# A nanobody against a bacterial antibiotic biosynthesis monooxygenase

The starting design is a 125-residue nanobody that sits against a helical stretch and neighboring loops of its target, a bacterial antibiotic biosynthesis monooxygenase. Its third binding loop, CDR3, makes most of the contacts.

Target sequence: MIKEIAQVEILPGQSADFLAAVNLAVAQVLATATGFVAFEVYKSVERENVFMFEIQWETLADHTIGFRESELFPKWRAIIGPYFASPPQVEHWGRAQPAAGAE

Starting nanobody: QVQLVETGGGLVQAGGSLRLSCAASGRHSGGYTMAWFRQAPGTEREFVALILRSGKTYYADSVKGRFVISRDNDKNMAYLQMNSLKSEDTAIYYCGADYADFGLRGALEGFYEYWGQGTQVTVSS

Predicted complex (target, then binder):
């Protein structure tokens, strides 16, 4: 299990339209991808027009190869990309510690 | 996967002209926003020109009036006509492409998902 963390800054005044576009893109595109597990979107408390996507994938390659090199990626990019005020910052995170109670 | 191939680079005298071509190939169902960037040794990539899927164009101030970007949507081609070339135009020219239109924000190289390998343009005095 790998988490993709994407920080996304959008154009001012477009948050409602952006979130509607995100919901559409998740339902029609992202959620159909092999290895997709879960999606959440968060709004920055400190910075206006900044959002964070939390996307869980079964493997890193499911995102970086499977999704990114598929016909799904162009559809995703075309829906949400026009809102970007700057290039998104994307990193991948794994568990730093084993599950609690494991021996 | 999109592949971009630049052609048309070479050696040219100052005041001369060159036309660069960028062909996009691979899986796709629509057009691309396409852009030209350039890089001289020891510098960061510099925006040159872009053309949106809509056909709207933007130019860096340093090339405005001398360079013309155009496209052929049926062939997924972008062209850069470079006129009145100067020694400071010497660089590797890179074609970038993306499925989204960003307006003038497309002057930032980070917005482009696909890049060619570049073509050398050398302007001699």
């Amino acid at each position: 299990m790998i988490k993709e963390i994407a920080q996304v800054e959008i154009l001012p005044g477009q948050s409602a339209d952006f979130l509607a576009a995100v919901n559409l893109a998740v339902a029609q595109v992202l959620a159909t991808a092999t290895g997709f597990v879960a999606f959440e979107v968060y709004k920055s408390v400190e910075r206006e027009n900044v959002f964070m996507f939390e996307i869980q994938w079964e493997t890193l390659a499911d995102h970086t190869i499977g999704f990114r090199e598929s016909e799904l990626f162009p559809k995703w990019r075309a829906i949400i990309g026009p809102y970007f005020a700057s290039p998104p910052q994307v990193e991948h995170w794994g568990r730093a510690q084993p599950a609690a109670g494991a021996e | 996967q999109v592949q971009l191939v630049e052609t048309g680079g070479g050696l040219v005298q100052a005041g001369g002209s060159l036309r660069l071509s960028c062909a996009a190939s691979g899986r796709h169902s629509g057009g691309y926003t396409m852009a030209w960037f350039r890089q001289a040794p020891g510098t960061e990539r510099e925006f040159v020109a872009l053309i949106l899927r809509s056909g709207k164009t933007y130019y860096a101030d340093s090339v405005k009036g001398r360079f013309v970007i155009s496209r052929d949507n049926d062939k997924n081609m972008a062209y850069l006509q470079m006129n009145s070339l100067k020694s400071e135009d010497t660089a590797i020219y890179y074609c970038g492409a993306d499925y989204a239109d960003f307006g003038l924000r497309g002057a930032l190289e980070g917005f482009y998902e696909y890049w060619g390998q570049g073509t050398q343009v050398t302007v001699s005095s």

Numbering runs sequentially along each chain, with no antibody scheme. The binder's D98 and E113 form salt bridges with the target's R77, while its Y99, A100 and F102 rest on the helical surface. Its R105 and F111 reach the target's F84–P87 loop, and its R27, in CDR1, pairs with the target's E71.

Every structure here, and every gain or loss, is a computational estimate rather than a measurement. Each mutant is built on the best design so far, called the reference.

## The charged patch and the helical surface

R27G/D98N/Y114T changes the binder's salt-bridge partners for the target's E71 and R77, plus a tyrosine that grazes R68 and F73. Does it weaken the interaction? Yes, the predicted interaction weakens, and no reliable pose emerges. Glycine and asparagine are uncharged, so lost charge pairing is a plausible cause.

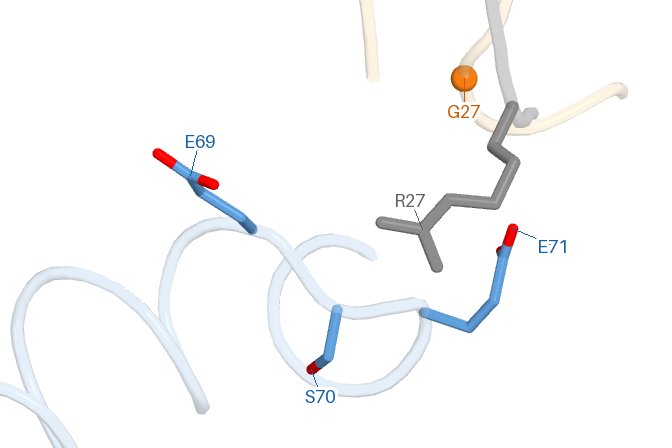
R27G overlaid on the reference pose near E69, S70 and E71, with the old side chain gray, the new one orange and target residues blue. The close-ups each come from a single predicted structure, whose polar contacts are dashed; the text counts only contacts that most of the models share.

F102S/Y114T replaces the ring lying on the target's G81 and the same peripheral tyrosine. Does it weaken or strengthen binding? It weakens predicted binding, leaving the placement uncertain. Glycine exposes a flat patch of backbone that a ring probably covers better than serine, though Y114T may contribute.

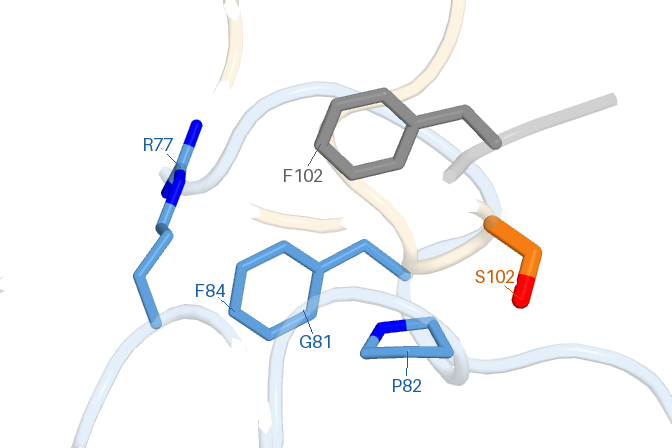
F102S overlaid on the reference pose near the target's R77, G81, P82 and F84.

In the binder, A100 nestles against the target's R77 and G81, and D101 brushes P82. F111 lies on F84, S86 and P87, and its backbone hydrogen-bonds to R77. Is A100Y/D101Q/F111H a gain or a loss? Seemingly a loss, by prediction, with no dependable pose. Tyrosine may crowd the alanine's space, and histidine is a more polar cover for the loop.

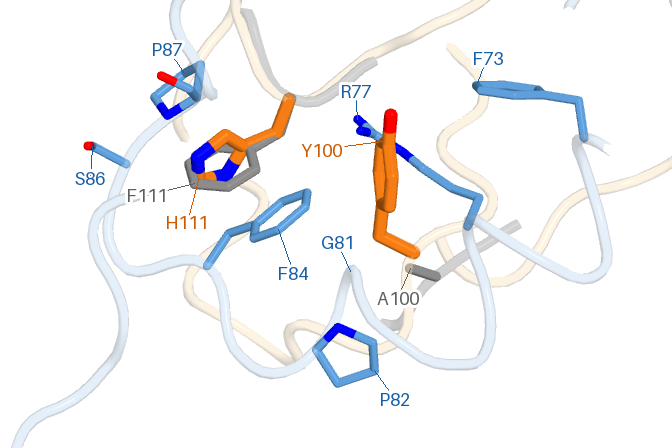
A100Y and F111H overlaid on the reference pose near the target's R77, G81, F84 and P87.

R27F/F111N/E113K changes the partner of the target's E71, the ring on its loop, and a glutamate that bridges R68 and R77. Is it worth pursuing? No, it is predicted to bind worse, and its position is unresolved. A lysine facing arginines should be repelled, although the other changes also remove useful chemistry.

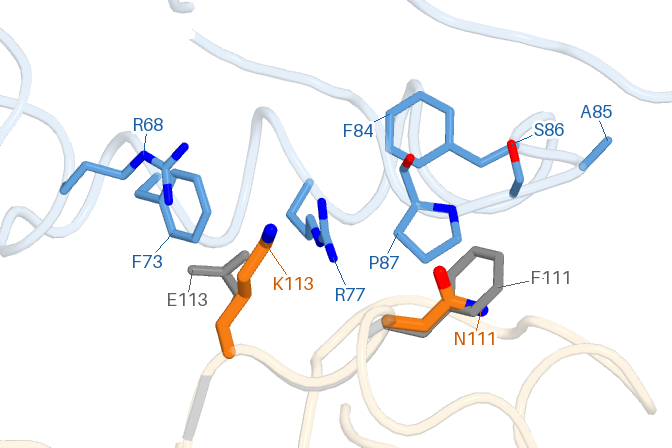
F111N and E113K overlaid on the reference pose near the target's R68, R77, F84 and P87.

## The edges near E71 and P87

H28F/L108Y changes binder residues that only skim the target, H28 at E71 and L108 at P87. Does it leave binding unchanged? No, predicted binding rises sharply, and this mutant becomes the reference. F28 now rests on the target's E71 and P74, and Y108 on P87. Aromatic faces pair well with proline rings, which may explain the gain, though neither change is tested alone. The binder's D98 keeps its salt bridge but stops packing against R77, and its R105 loses touch with A85.

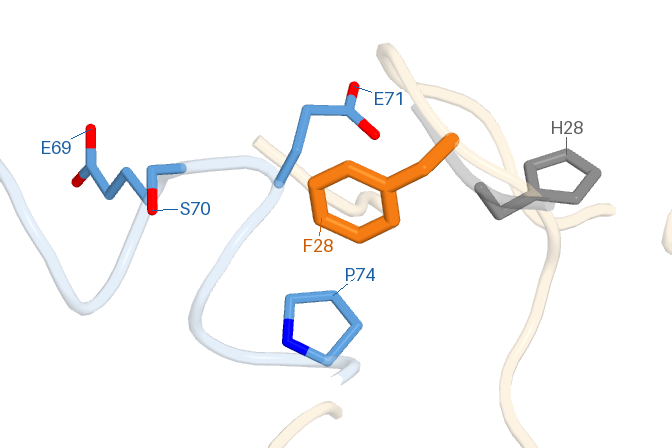
H28F beside the target's E69, S70, E71 and P74.

F28Y/D101R/R105N alters that new ring, the aspartate near the target's P82, and an arginine that leans on L11 and hydrogen-bonds to the backbone of P82 and F84. Does it weaken the interaction? Yes, greatly in the prediction, and no trustworthy pose remains. Asparagine is probably too short to take over the arginine's bonds, but the added hydroxyl or reversed charge could also matter.

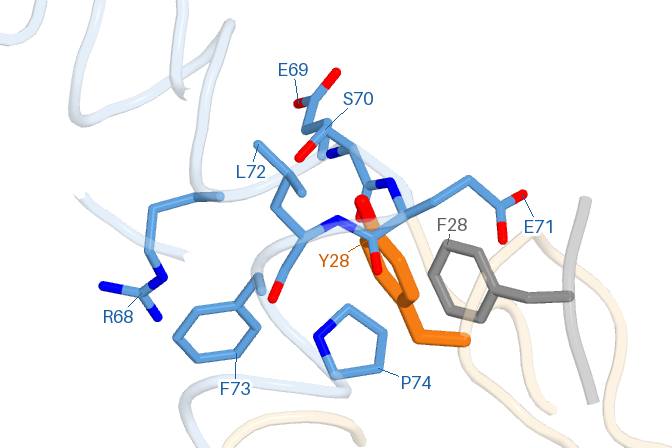
F28Y overlaid on the reference pose near the target's S70, E71, F73 and P74.

## Around G81 and P74

A100D/F102L/F111L changes the binder residues covering the target's G81 and the ring on its F84–P87 loop. Does it weaken or strengthen binding? Predicted binding weakens severely, with no clear placement. Leucines lack flat aromatic faces, and aspartate may be hard to bury at position 100, even near the target's R77.

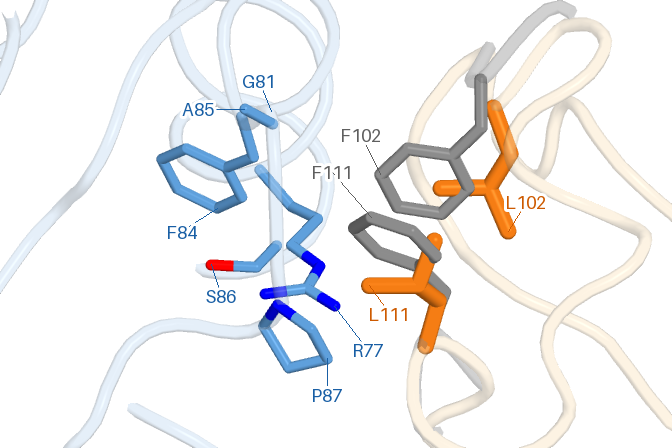
F111L and F102L overlaid on the reference pose near the target's R77, G81, F84 and P87.

In this reference, the binder's R27 only grazes the target's E71, Y32 rests on A78, and A100 still meets R77 and G81. Is R27S/Y32V/A100P a gain or a loss? Seemingly a large loss, with the computed pose left in doubt. Proline could distort CDR3, and valine may not reach A78.

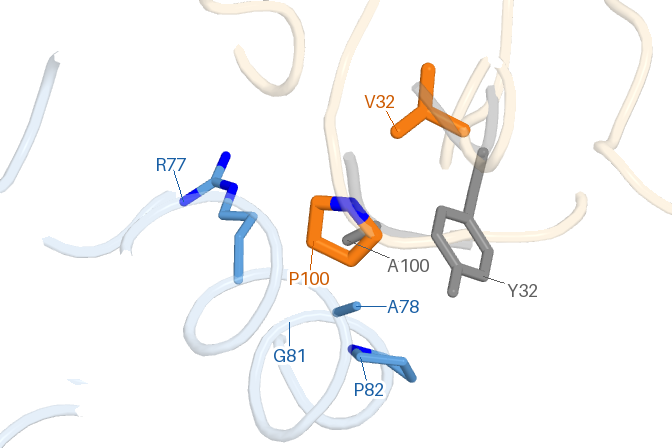
A100P and Y32V overlaid on the reference pose near the target's R77, A78, G81 and P82.

F28I/D98E/Y108F changes the ring on the target's E71 and P74, the aspartate paired with R77, and the ring on P87. Is it worth pursuing? No, it is predicted to bind far worse. I28 makes no lasting contact, while E98 keeps the salt bridge and packs against R77, and F108 stays on P87. The binder's F102 gains contact with F84, but F111 loses its backbone hydrogen bond to R77. That bond and the vacated patch at position 28 are the likeliest costs.

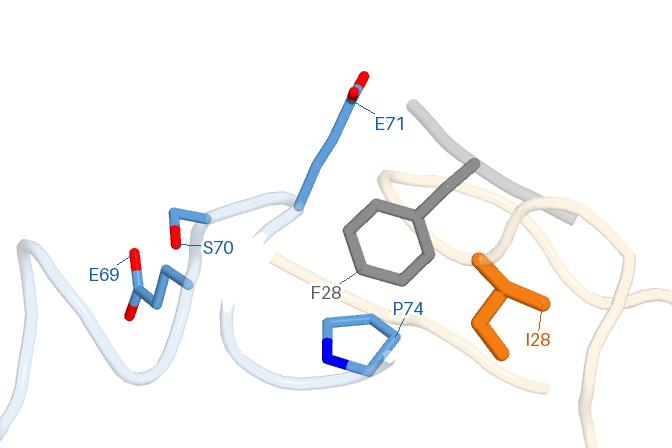
F28I beside the target's E69, S70, E71 and P74.

The binder's Y99 lies across the target's F73, P74 and R77, F102 covers G81, and A107 has no stable contact. Does Y99W/F102G/A107R leave binding unchanged? No, predicted binding drops steeply, and the pose becomes unreliable. Glycine removes the cover on G81, and tryptophan may be too large for the tyrosine's place.

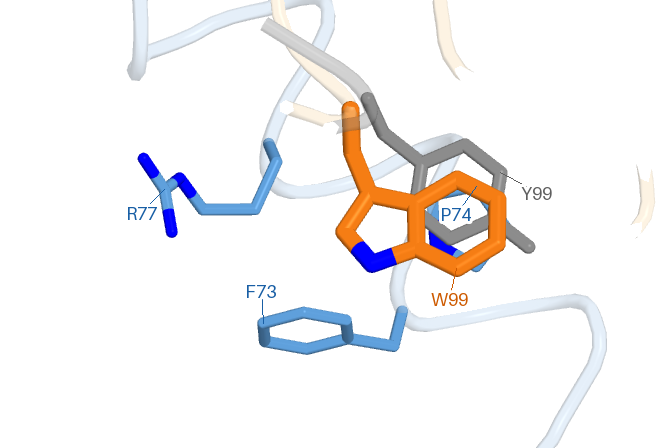
Y99W beside the target's F73, P74 and R77.

## Beside the contact surface

G31F/L104G/A107S changes binder positions in CDR1 and CDR3 that make no consistent contact with the target. Does it weaken the interaction? No, the predicted interaction tightens, and this mutant becomes the reference, keeping H28F/L108Y. The new residues make no consistent contact either, and the binder's E113 stops packing against the target's F73. The contacts do not explain the gain; an effect on loop shape is one possibility.

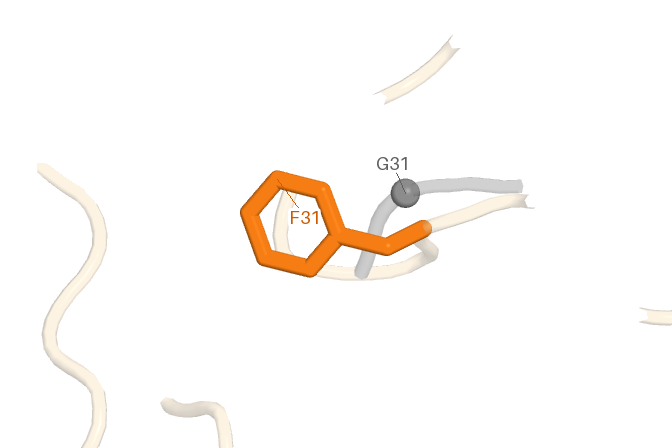
G31F, with no target residue close enough to be drawn.

## R77 and the F84–P87 loop

A100S/F111Y adds a hydroxyl both to the alanine against the target's R77 and G81 and to the ring now spanning F84 through P87. Does it weaken or strengthen binding? It weakens predicted binding greatly, and no convincing pose is found. At least one site may lack the room, or the hydrogen-bond partner, for an extra polar group.

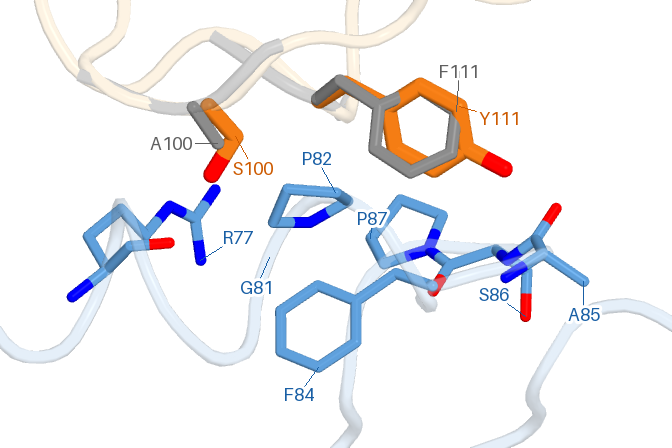
F111Y and A100S overlaid on the reference pose near the target's R77, G81, F84 and P87.

D98S/D101I replaces the binder's aspartates that pair with the target's R77 and brush P82. Is it a gain or a loss? Seemingly a heavy loss, with an uncertain predicted pose. As in the mutant carrying D98N, a salt-bridge partner for R77 disappears, though D101 might also help shape CDR3.

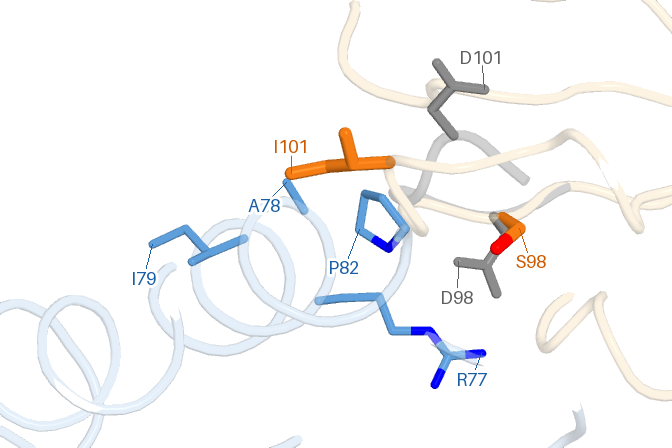
D101I and D98S overlaid on the reference pose near the target's R77, A78, I79 and P82.

R105N/F111I changes the arginine bonded to the backbone of the target's P82 and F84, and the ring on the adjoining loop. Is it worth pursuing? No, it is expected to bind much worse and cannot be placed reliably. The shorter side chains probably give up both hydrogen bonds and broad packing.

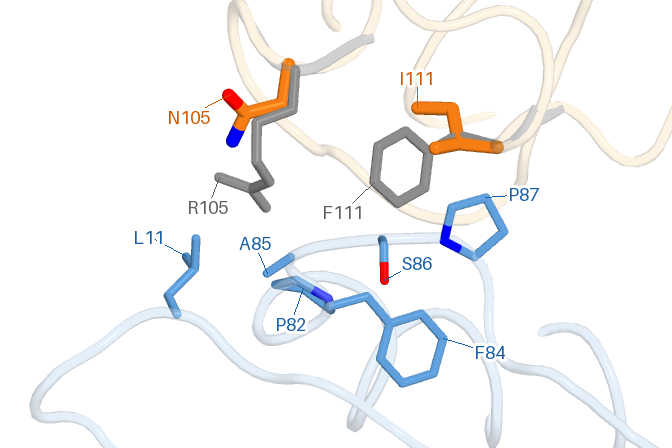
F111I and R105N overlaid on the reference pose near the target's L11, P82, F84 and P87.

## From S70 to G81

The binder's F28 now rests on the target's S70 and E71, Y99 on F73, P74 and R77, and E113 bridges R68 and R77. Does F28N/Y99L/E113D leave binding unchanged? No, predicted binding falls a long way, without a settled pose. Both rings are gone, and aspartate keeps the charge but may lack the reach.

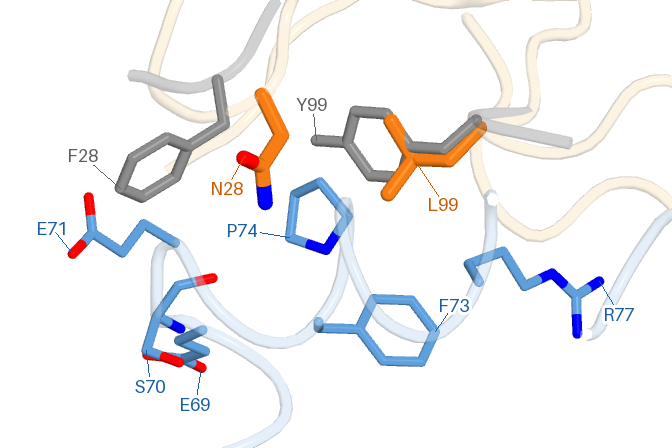
Y99L and F28N overlaid on the reference pose near the target's S70, E71, P74 and R77.

F28V/A100V/Y114V puts valine in place of the ring on the target's S70 and E71, the alanine against R77 and G81, and the tyrosine skimming R68 and F73. Does it weaken the interaction? Yes, by a wide predicted margin, and the pose is doubtful. Valine may be too small at position 28 yet too bulky at 100.

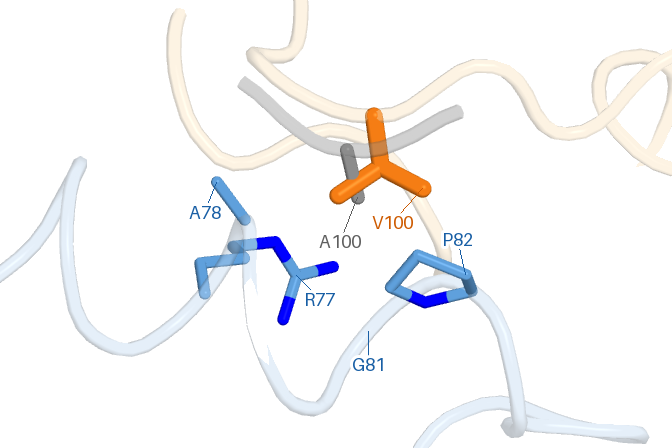
A100V beside the target's R77, A78, G81 and P82.

F28L/F102Y/Y114A changes the binder's rings on the target's S70 and E71, on G81, and near R68 and F73. Does it weaken or strengthen binding? Predicted binding weakens a great deal, and the pose shifts. L28 meets P74, Y102 hydrogen-bonds to R77, A114 has no lasting contact, and E113 regains F73. Meanwhile, the binder's F111 loses its backbone bond to R77 and its packing on F84 and A85, which likely outweighs the new contacts.

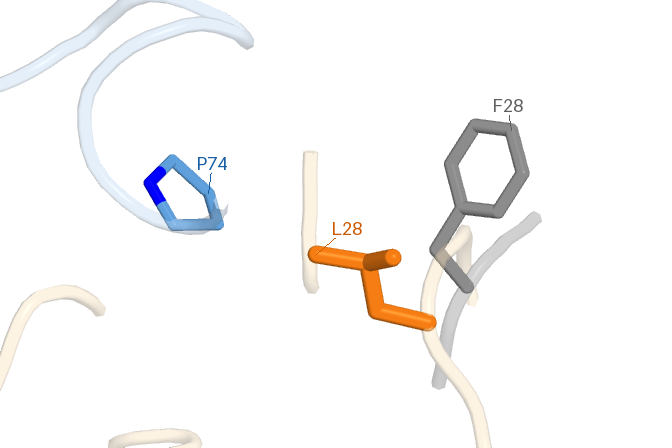
F28L near the target's P74, with the old binder overlaid on the new pose.

## What this target wants

The best design is H28F/G31F/L104G/A107S/L108Y, predicted to bind far better than the start, with a confidently modelled interface.

Final nanobody: QVQLVETGGGLVQAGGSLRLSCAASGRFSGFYTMAWFRQAPGTEREFVALILRSGKTYYADSVKGRFVISRDNDKNMAYLQMNSLKSEDTAIYYCGADYADFGGRGSYEGFYEYWGQGTQVTVSS

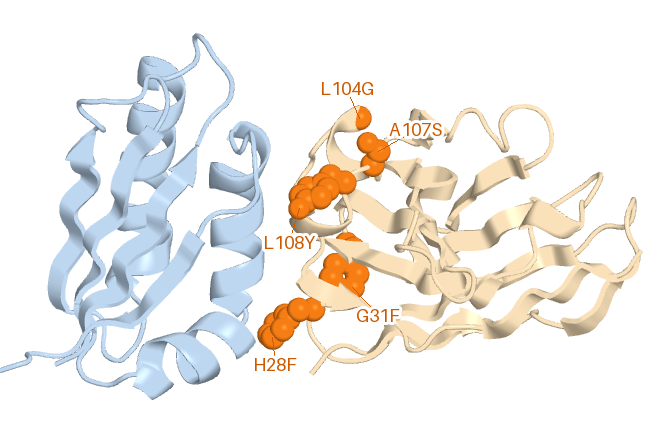
The whole final complex, with the target pale blue, the binder pale orange and side chains that differ from the start as orange spheres.

The predictions favor acidic binder residues at 98 and 113, facing the target's R77 and R68, and a long hydrogen-bond donor, R105, reaching the backbone of P82 and F84. Around these they favor aromatic rings: F28 on S70 and E71, Y99 on F73, P74 and R77, F102 on G81, Y108 on P87, and F111 across F84–P87 with its backbone bonded to R77. Position 100 appears to need something as small and nonpolar as alanine. F31, G104 and S107 help as a set, for reasons that remain unclear.

The predictions argue against neutralizing or reversing the acids, shortening R105, enlarging A100, or trading the rings for smaller side chains. Even mutants with tyrosine in place of F28, F102 or F111 fare poorly. Because every mutant combines changes, these preferences are inferences, and no single change is shown to be responsible.